Mutations in an antibody Fv directed at citrate lyase acyl carrier protein

The target is the citrate lyase acyl carrier protein of Haemophilus influenzae.

Target sequence: MKITKVAVAGTLESSDVQVRVQPFDSLDIEINSSVAKQFGEQIEATVREVLAKLGITAAQVIVEDKGALDCVLQARVKAAAMRATDEMINWEAVL

Starting Fv, numbered sequentially along each chain: VH: QVQLQESGPGLVKPSQTLSLTCSFSGFSLSIGAYKAGWIRQPSGKGLEWLAYISGKGNAQYNPSLKSRLTISKDTSKNQVSLKITSVTAADTAVYFCARNHMGFNDYWGQGTLVTVSS VL: DIQMTQSTSSLSASVGDRVTITCRASQRIDGLLAWYQQKPGKAVKLLIYYASNLGSGVPSRFSGSGSGTDYTLTISSLQQEDFATYFCQQLYSTSYTFGQGTKLEIK

Computed backbone of the complex, before any changes:
Amino acid sequence: MKITKVAVAGTLESSDVQVRVQPFDSLDIEINSSVAKQFGEQIEATVREVLAKLGITAAQVIVEDKGALDCVLQARVKAAAMRATDEMINWEAVL
Amino acid sequence: QVQLQESGPGLVKPSQTLSLTCSFSGFSLSIGAYKAGWIRQPSGKGLEWLAYISGKGNAQYNPSLKSRLTISKDTSKNQVSLKITSVTAADTAVYFCARNHMGFNDYWGQGTLVTVSS
Amino acid sequence: DIQMTQSTSSLSASVGDRVTITCRASQRIDGLLAWYQQKPGKAVKLLIYYASNLGSGVPSRFSGSGSGTDYTLTISSLQQEDFATYFCQQLYSTSYTFGQGTKLEIK
Repeated sequence: MKITKVAVAGTLESSDVQVRVQPFDSLDIEINSSVAKQFGEQIEATVREVLAKLGITAAQVIVEDKGALDCVLQARVKAAAMRATDEMINWEAVL
Repeated sequence: QVQLQESGPGLVKPSQTLSLTCSFSGFSLSIGAYKAGWIRQPSGKGLEWLAYISGKGNAQYNPSLKSRLTISKDTSKNQVSLKITSVTAADTAVYFCARNHMGFNDYWGQGTLVTVSS
Repeated sequence: DIQMTQSTSSLSASVGDRVTITCRASQRIDGLLAWYQQKPGKAVKLLIYYASNLGSGVPSRFSGSGSGTDYTLTISSLQQEDFATYFCQQLYSTSYTFGQGTKLEIK
């Protein structure tokens, strides 16, 4: 999947996460989290896993986590990435 | 708590390199998704974005000026610097440092005037 | 490049007025727009991010709306401290273009 435009998903509200995806020449993942001390490595691993399943190798992915559940984080990363591409998505590959 | 302060030469001669430094406090580029960068405003004119740099050192530049711009950081000093080569009178402006978060500039410095004149 | 147009460069109003400032993008920007307030000699302030979200510490009399190409900043009851220049900025492309500004002056 190629990232061709900017997209955002989620909010900065408590228990949510906001994800901004934008074009870049390599993969750059930038994370703030209110729970980074305890869960920062898990949060980054979740983001990387979602991007890998979508086949994204070049993007800036900027994450502001306000204590979102892992399933919420996954959903926001997927939504932002899917809004940021013009490509047809193979849903069976990303489920 | 978040504060940014610009430092610059005030006056630069045409064809020289303009160097700017931003010192900031209340956040760190070494932590998370913050970027720092530069916006300028010529007298009586609009704002023009110049560059951002992330804590990982990934730089983004305004495409119209990219060949003349270099942004760098010193994370241990909480500083971000900009160089503009081959300046002309068109580079006369107030230069602002700003923190960028999620694409928007949530904190700005007060700006520093740089005049390009013989 | 995405061009951002603030068709009104100067606007006169009185304290207590409802004021609307407009910004138009040259293409759809999907609500990825910020509003800023500038006063001479002071740091620029973020008012609104992503078209409608209030920035930290911004009074509730400020609001943003719009979609597609047309966006507005509204001040519901103008205060003395609100006389300033207001800029929009698109956050949709990596050119991050600003509007030309709208100066809000005392009538």

All structures and effects on binding described here are computer predictions, not measurements.

The first mutant carries VH G32S in CDR-H1, where the glycine only grazes target Glu30, Ile31 and Asn32. The mutation is predicted to stabilize the complex. The serine rests against target Glu30 and hydrogen bonds to it and to the backbone of Ile31, while VH Lys35 trades its salt bridge with target Glu30 for a hydrogen bond to target Gln60. A small hydroxyl side chain probably suits the exposed polar groups of this strand. This mutant becomes the parent sequence.

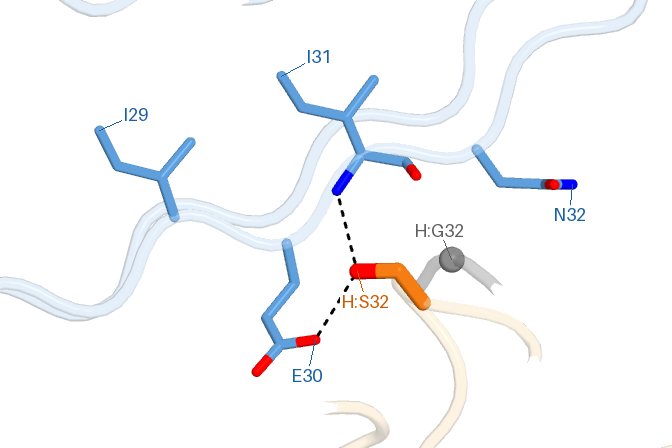
VH G32S beside target Ile29 to Asn32, with the old residue in gray, the new one in orange and target residues in blue. In every panel, a dashed line is a polar contact in that particular model; the description keeps to bonds found in a majority of the models.

VH A33M enlarges the neighboring alanine, which lies against target Glu30, Ile31 and Asn32. Predicted binding is much weaker than for the parent sequence. The mutant cannot be placed reliably on the target, so its contacts are unknown, but methionine may be too long for a space that a methyl group fills.

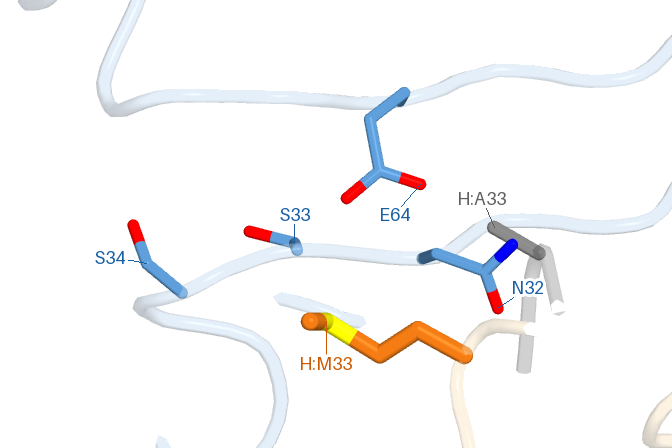
VH A33M near target Asn32, Ser33, Ser34 and Glu64, with the parent Fv overlaid on the mutant model.

In CDR-H2, VH G55R replaces a glycine that makes only marginal contact with target Glu30. This mutation is expected to hurt. The arginine forms a salt bridge with target Glu30, but VH His101 loses contact with target Leu12, as does VL Thr94 with target Gln22. The added ion pair may not repay a shift in how the Fv sits.

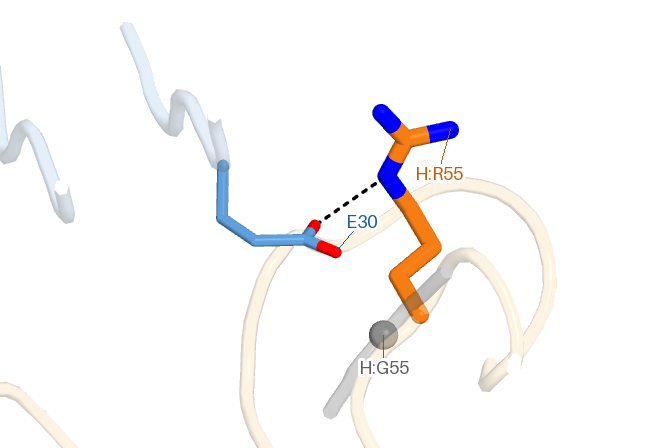
VH G55R with target Glu30.

VH Asn58, also in CDR-H2, touches target Phe24 and Asp28 and hydrogen bonds to the aspartate. Its mutation, N58H, is predicted to be harmless but no improvement, and is not kept. Histidine reproduces these contacts, although VH Ser54 fits less closely against target Glu30 and VL Tyr96 loses a hydrogen bond to target Gln22. Either polar side chain appears able to do the job.

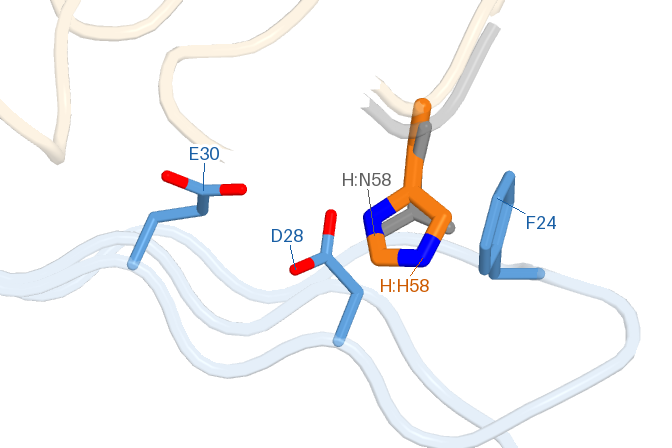
VH N58H with target Phe24, Asp28 and Glu30.

VL L91F alters a CDR-L3 residue whose backbone hydrogen bonds to target Arg20. The change is predicted to destabilize the complex. The backbone bond persists, and the ring adds no contact of its own. New hydrogen bonds form elsewhere, but VH Ser54 and Lys56 loosen their hold on target Glu30, and VH His101 leaves target Leu12. The extra bulk may disturb the neighboring loops.

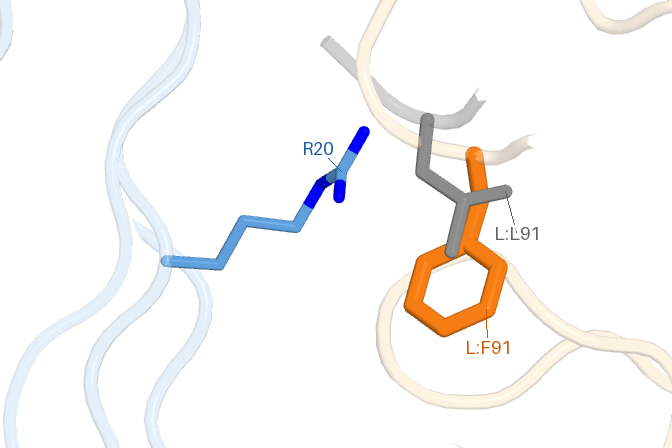
VL L91F with target Arg20.

VH S54N changes a CDR-H2 serine that sits against target Glu30 and hydrogen bonds to it. Predicted binding is weaker. Asparagine bonds to both Asp28 and Glu30 of the target, and nearby VH lysines gain salt bridges, yet VH Lys56 loses its backbone hydrogen bond and close contact with target Glu30. A snug fit of the loop along the strand seems to matter more than added side-chain bonds.

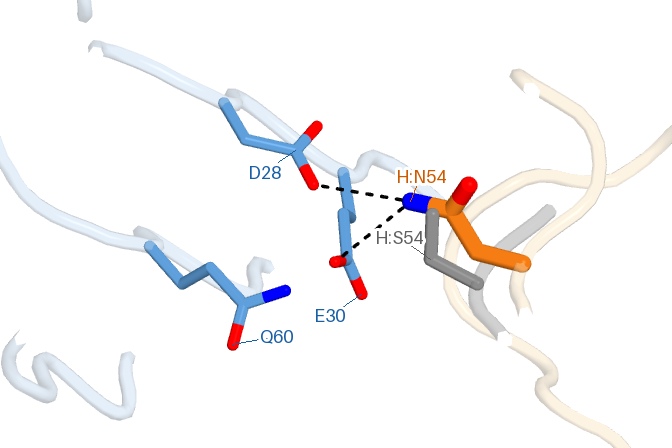
VH S54N with target Asp28, Glu30 and Gln60.

VL T94F puts an aromatic ring in place of a CDR-L3 threonine that contacts target Gln22. It is predicted to be harmful. Phenylalanine keeps that contact and reaches target Pro23, but VH Ser54 and Lys56 again lose contacts with target Glu30. Despite polar gains in CDR-H1, the larger residue may tilt the Fv away from its preferred seating.

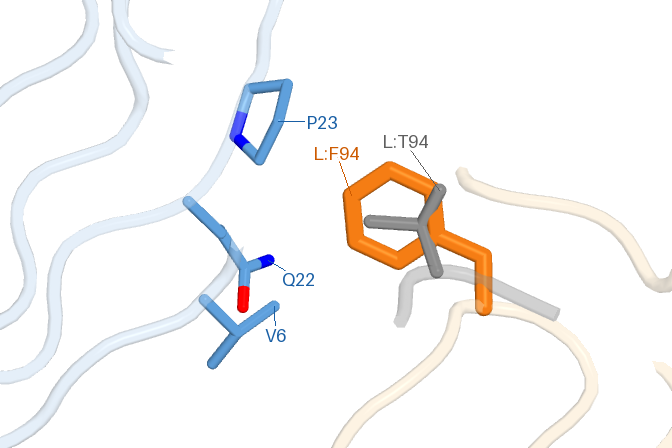
VL T94F with target Val6, Gln22 and Pro23.

In the parent sequence, VH Gln60 of CDR-H2 hydrogen bonds to target Gln22 and touches target Phe24. With VH Q60L, predicted binding is essentially unchanged, and the mutation is not adopted. Leucine lies against target Phe24 and Gln60. VH Lys35 regains its salt bridge to target Glu30 as VH Ser54 lets go of that residue, so gains and losses plausibly cancel.

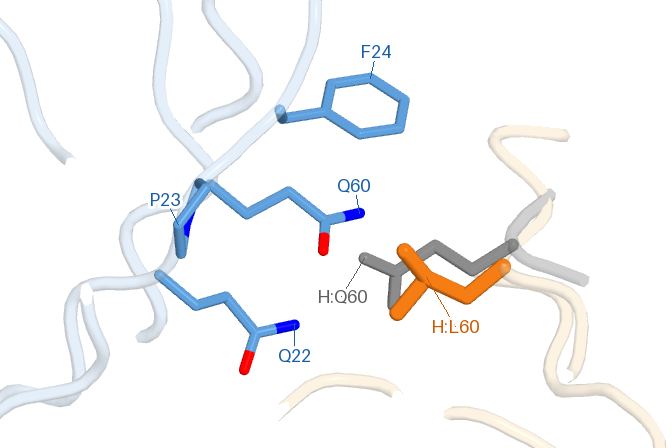
VH Q60L with target Gln22, Pro23, Phe24 and Gln60.

VL Y50W exchanges aromatic residues in CDR-L2, where the tyrosine rests on target Val8 and Gln18. The exchange is expected to hurt considerably. No dependable bound arrangement emerges, so contacts cannot explain the result. The broader indole may simply not fit where the phenol ring does.

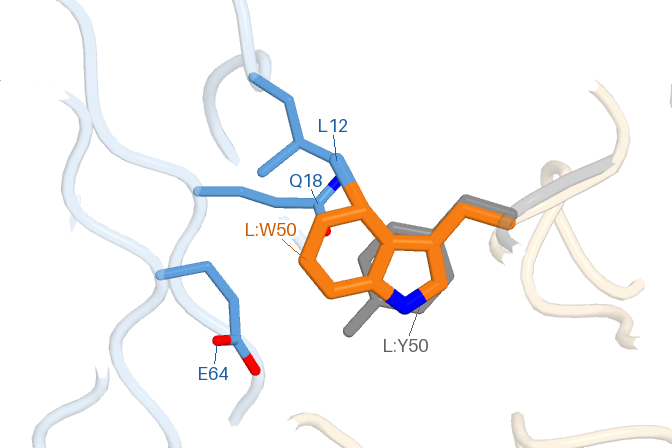
VL Y50W near target Leu12, Gln18 and Glu64, with the parent Fv overlaid on the mutant model.

In CDR-H3, VH H101V replaces a histidine that contacts target Leu12 and Glu64 and hydrogen bonds to the glutamate. The mutation is predicted to destabilize the complex. Valine makes no lasting contact with the target, and CDR-H2 loses contacts with target Glu30. The position probably needs the reach and hydrogen bonding that a short aliphatic side chain lacks.

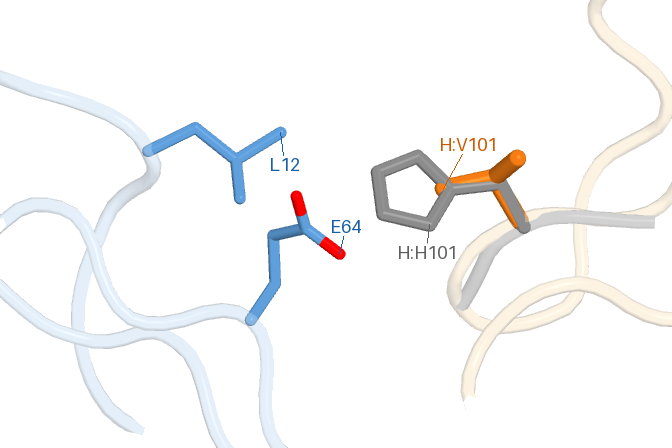
VH H101V with target Leu12 and Glu64.

A double mutant combines VH A33R with VL Y92M. The alanine lies against target Glu30, Ile31 and Asn32, whereas the CDR-L3 tyrosine only brushes target Lys5 and Val6. Together they are predicted to be very harmful. Arginine contacts and hydrogen bonds to target Asn32 alone, methionine skims target Val6, and VH Ser54 and Lys56 lose hydrogen bonds to target Glu30. Crowding at VH position 33 would agree with A33M, although a contribution from VL Y92M cannot be excluded.

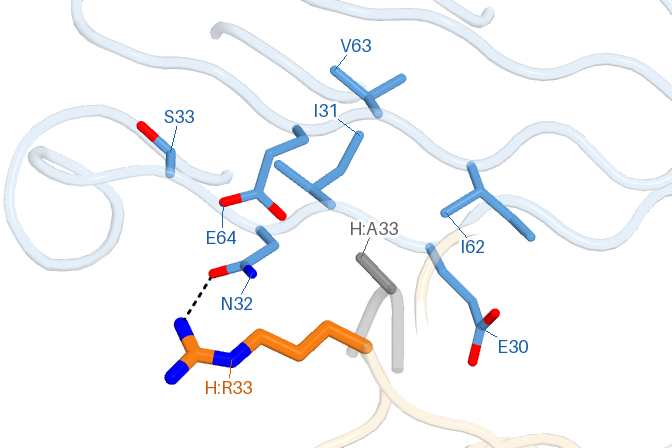
VH A33R with target Glu30 to Ser33 and Ile62 to Glu64.

Another mutant pairs VH F104Y, at a CDR-H3 position with no persistent target contact, with VL L91S, where the leucine backbone bonds to target Arg20. The pair is expected neither to help nor to hurt, and the parent sequence stays. The tyrosine also remains off the target, and the serine preserves the backbone bond. CDR-H2 gains contacts with target Ile29 and Glu30, while others with target Leu12 and Ile31 lapse. A backbone contact may explain why VL position 91 accepts a smaller residue here, even though phenylalanine is disfavored.

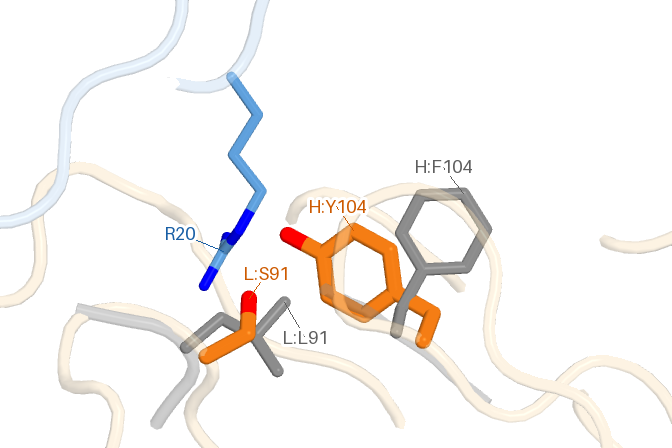
VL L91S and VH F104Y with target Arg20.

VH S54R returns to the serine that touches and hydrogen bonds to target Glu30. Predicted binding is weaker than for the parent sequence. Arginine forms salt bridges with target Asp28 and Glu30 and extends to target Gln60 and Ile62, but VH Ala33 loses contact with target Ile31 and Asn32, and VH Lys35 with target Gln60. As with asparagine, a larger residue seems to win its contacts at its neighbors' expense.

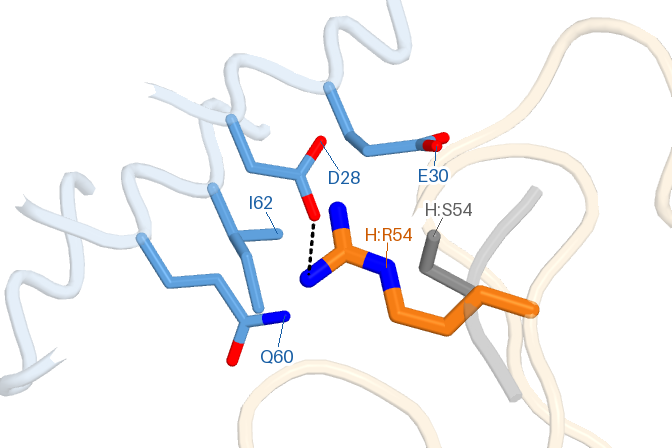
VH S54R with target Asp28, Glu30, Gln60 and Ile62.

VH S32T is next combined with VL Y96P. The serine hydrogen bonds to target Glu30 and the Ile31 backbone, and the CDR-L3 tyrosine to target Gln22. The combination is predicted to be helpful and becomes the parent sequence. Threonine keeps only the bond to target Ile31, and proline has no stable target contact. VH Gly55 gains a backbone hydrogen bond to target Glu30, and VH Met102 shifts from target Arg20 to Val63. Since both mutated positions lose contacts, the benefit is probably indirect, and this mutant alone cannot assign it to either.

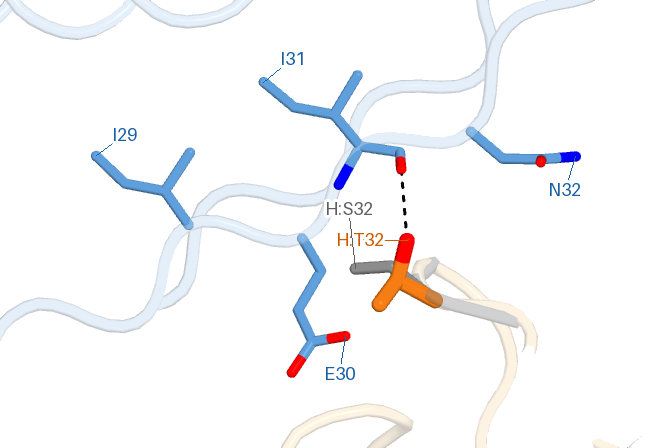
VH S32T with target Ile29, Glu30, Ile31 and Asn32.

In this background, VH A33N replaces an alanine that lies against target Glu30, Ile31 and Asn32 and bonds to Glu30 through its backbone. The mutation is predicted to destabilize the complex severely. Asparagine retains those contacts and adds hydrogen bonds to target Glu64 and the Val63 backbone, while VH Met102 leaves these residues for target Arg20. The contacts do not readily explain so large an effect. Confining a polar amide may be costly, and every larger residue tried here is consistent with a tight size limit.

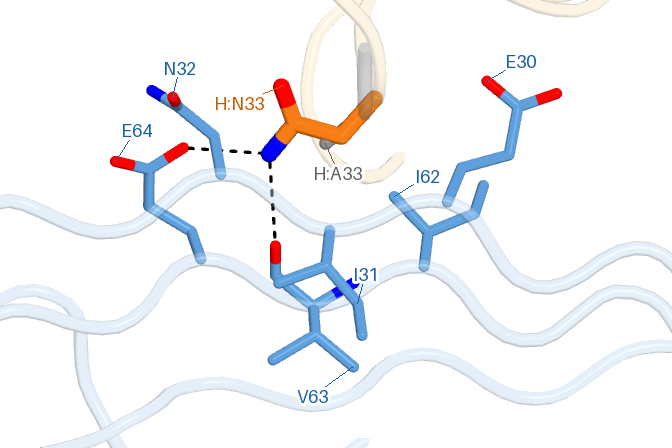
VH A33N with target Glu30 to Asn32 and Ile62 to Glu64.

VH T32S restores serine in place of the threonine that bonds to the backbone of target Ile31, leaving VL Pro96 in place. Predicted binding is about the same, and threonine is retained. Serine hydrogen bonds to target Glu30 and touches Glu30 and Ile31, while VH Ala33 loses its contacts with both. The two hydroxyl residues thus appear interchangeable, which points to VL Y96P as the main source of the earlier gain, perhaps through a change in loop shape or the removal of bulk.

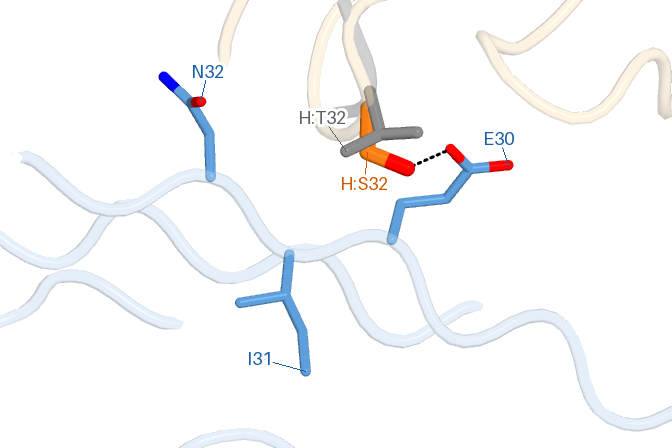
VH T32S with target Glu30, Ile31 and Asn32.

VH K35F substitutes an aromatic ring for a CDR-H1 lysine that hydrogen bonds to target Gln60. The mutation is expected to help, and it is carried forward. Phenylalanine lies across target Glu30, Gln60 and Ile62, with no other change in contacts. The isoleucine and the aliphatic stems of the two polar residues probably offer a surface better suited to a flat ring than to a flexible, charged chain.

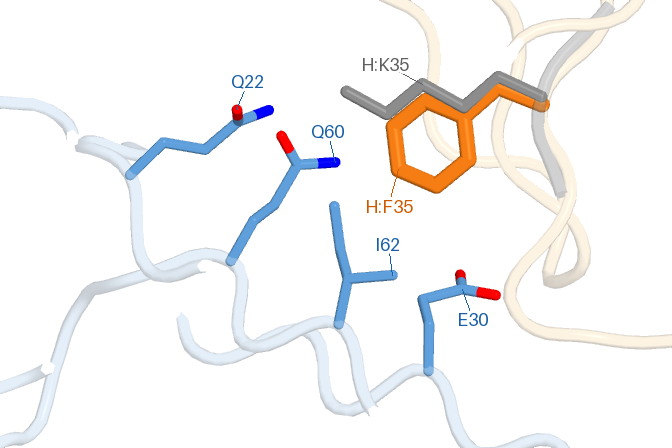
VH K35F with target Gln22, Glu30, Gln60 and Ile62.

This mutant is the best design overall, differing from the start by VH G32T, VH K35F and VL Y96P. Its predicted binding is much stronger than that of the starting Fv, and its interface is modelled with confidence.

Final Fv: VH: QVQLQESGPGLVKPSQTLSLTCSFSGFSLSITAYFAGWIRQPSGKGLEWLAYISGKGNAQYNPSLKSRLTISKDTSKNQVSLKITSVTAADTAVYFCARNHMGFNDYWGQGTLVTVSS VL: DIQMTQSTSSLSASVGDRVTITCRASQRIDGLLAWYQQKPGKAVKLLIYYASNLGSGVPSRFSGSGSGTDYTLTISSLQQEDFATYFCQQLYSTSPTFGQGTKLEIK

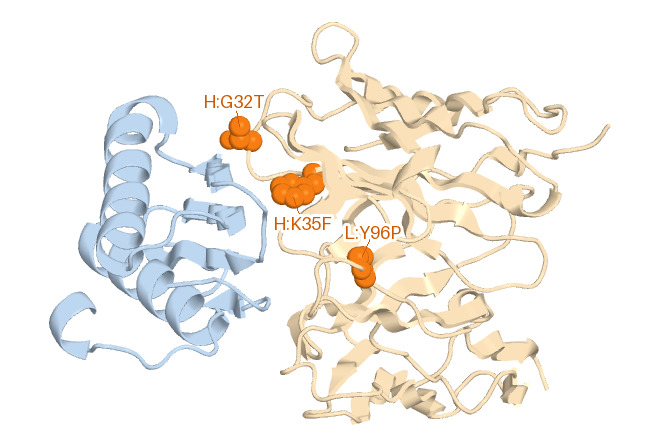
The final complex, with the target in pale blue, the Fv in pale orange and the side chains that differ from the start as orange spheres.

The predictions favor a binder that holds CDR-H1 and CDR-H2 closely along the target strand from Asp28 to Asn32, centered on Glu30. In VH, this means serine or threonine at position 32, alanine at 33, serine at 54 and glycine at 55, with Lys56 bonding to the strand and asparagine or histidine at 58 meeting target Phe24 and Asp28. Phenylalanine at VH position 35 covers the patch formed by target Glu30, Gln60 and Ile62. Further across the interface, VH His101 supplies a hydrogen bond to target Glu64, VH Met102 lies over target Gln18 and Ile62 to Glu64, VL Tyr50 rests on target Val8 and Gln18, and the backbone of VL residue 91 engages target Arg20. Proline appears preferable at VL position 96, even without a steady contact of its own.

The predictions disfavor most strongly a larger residue at VH position 33 and tryptophan at VL position 50. They also argue against enlarging VH residues 54 and 55, placing valine at VH position 101, or placing phenylalanine at VL positions 91 and 94. Although the target strand is acidic, arginines added along it bring no predicted benefit even when they form salt bridges, so preserving the close fit of the loops appears to count for more than adding contacts.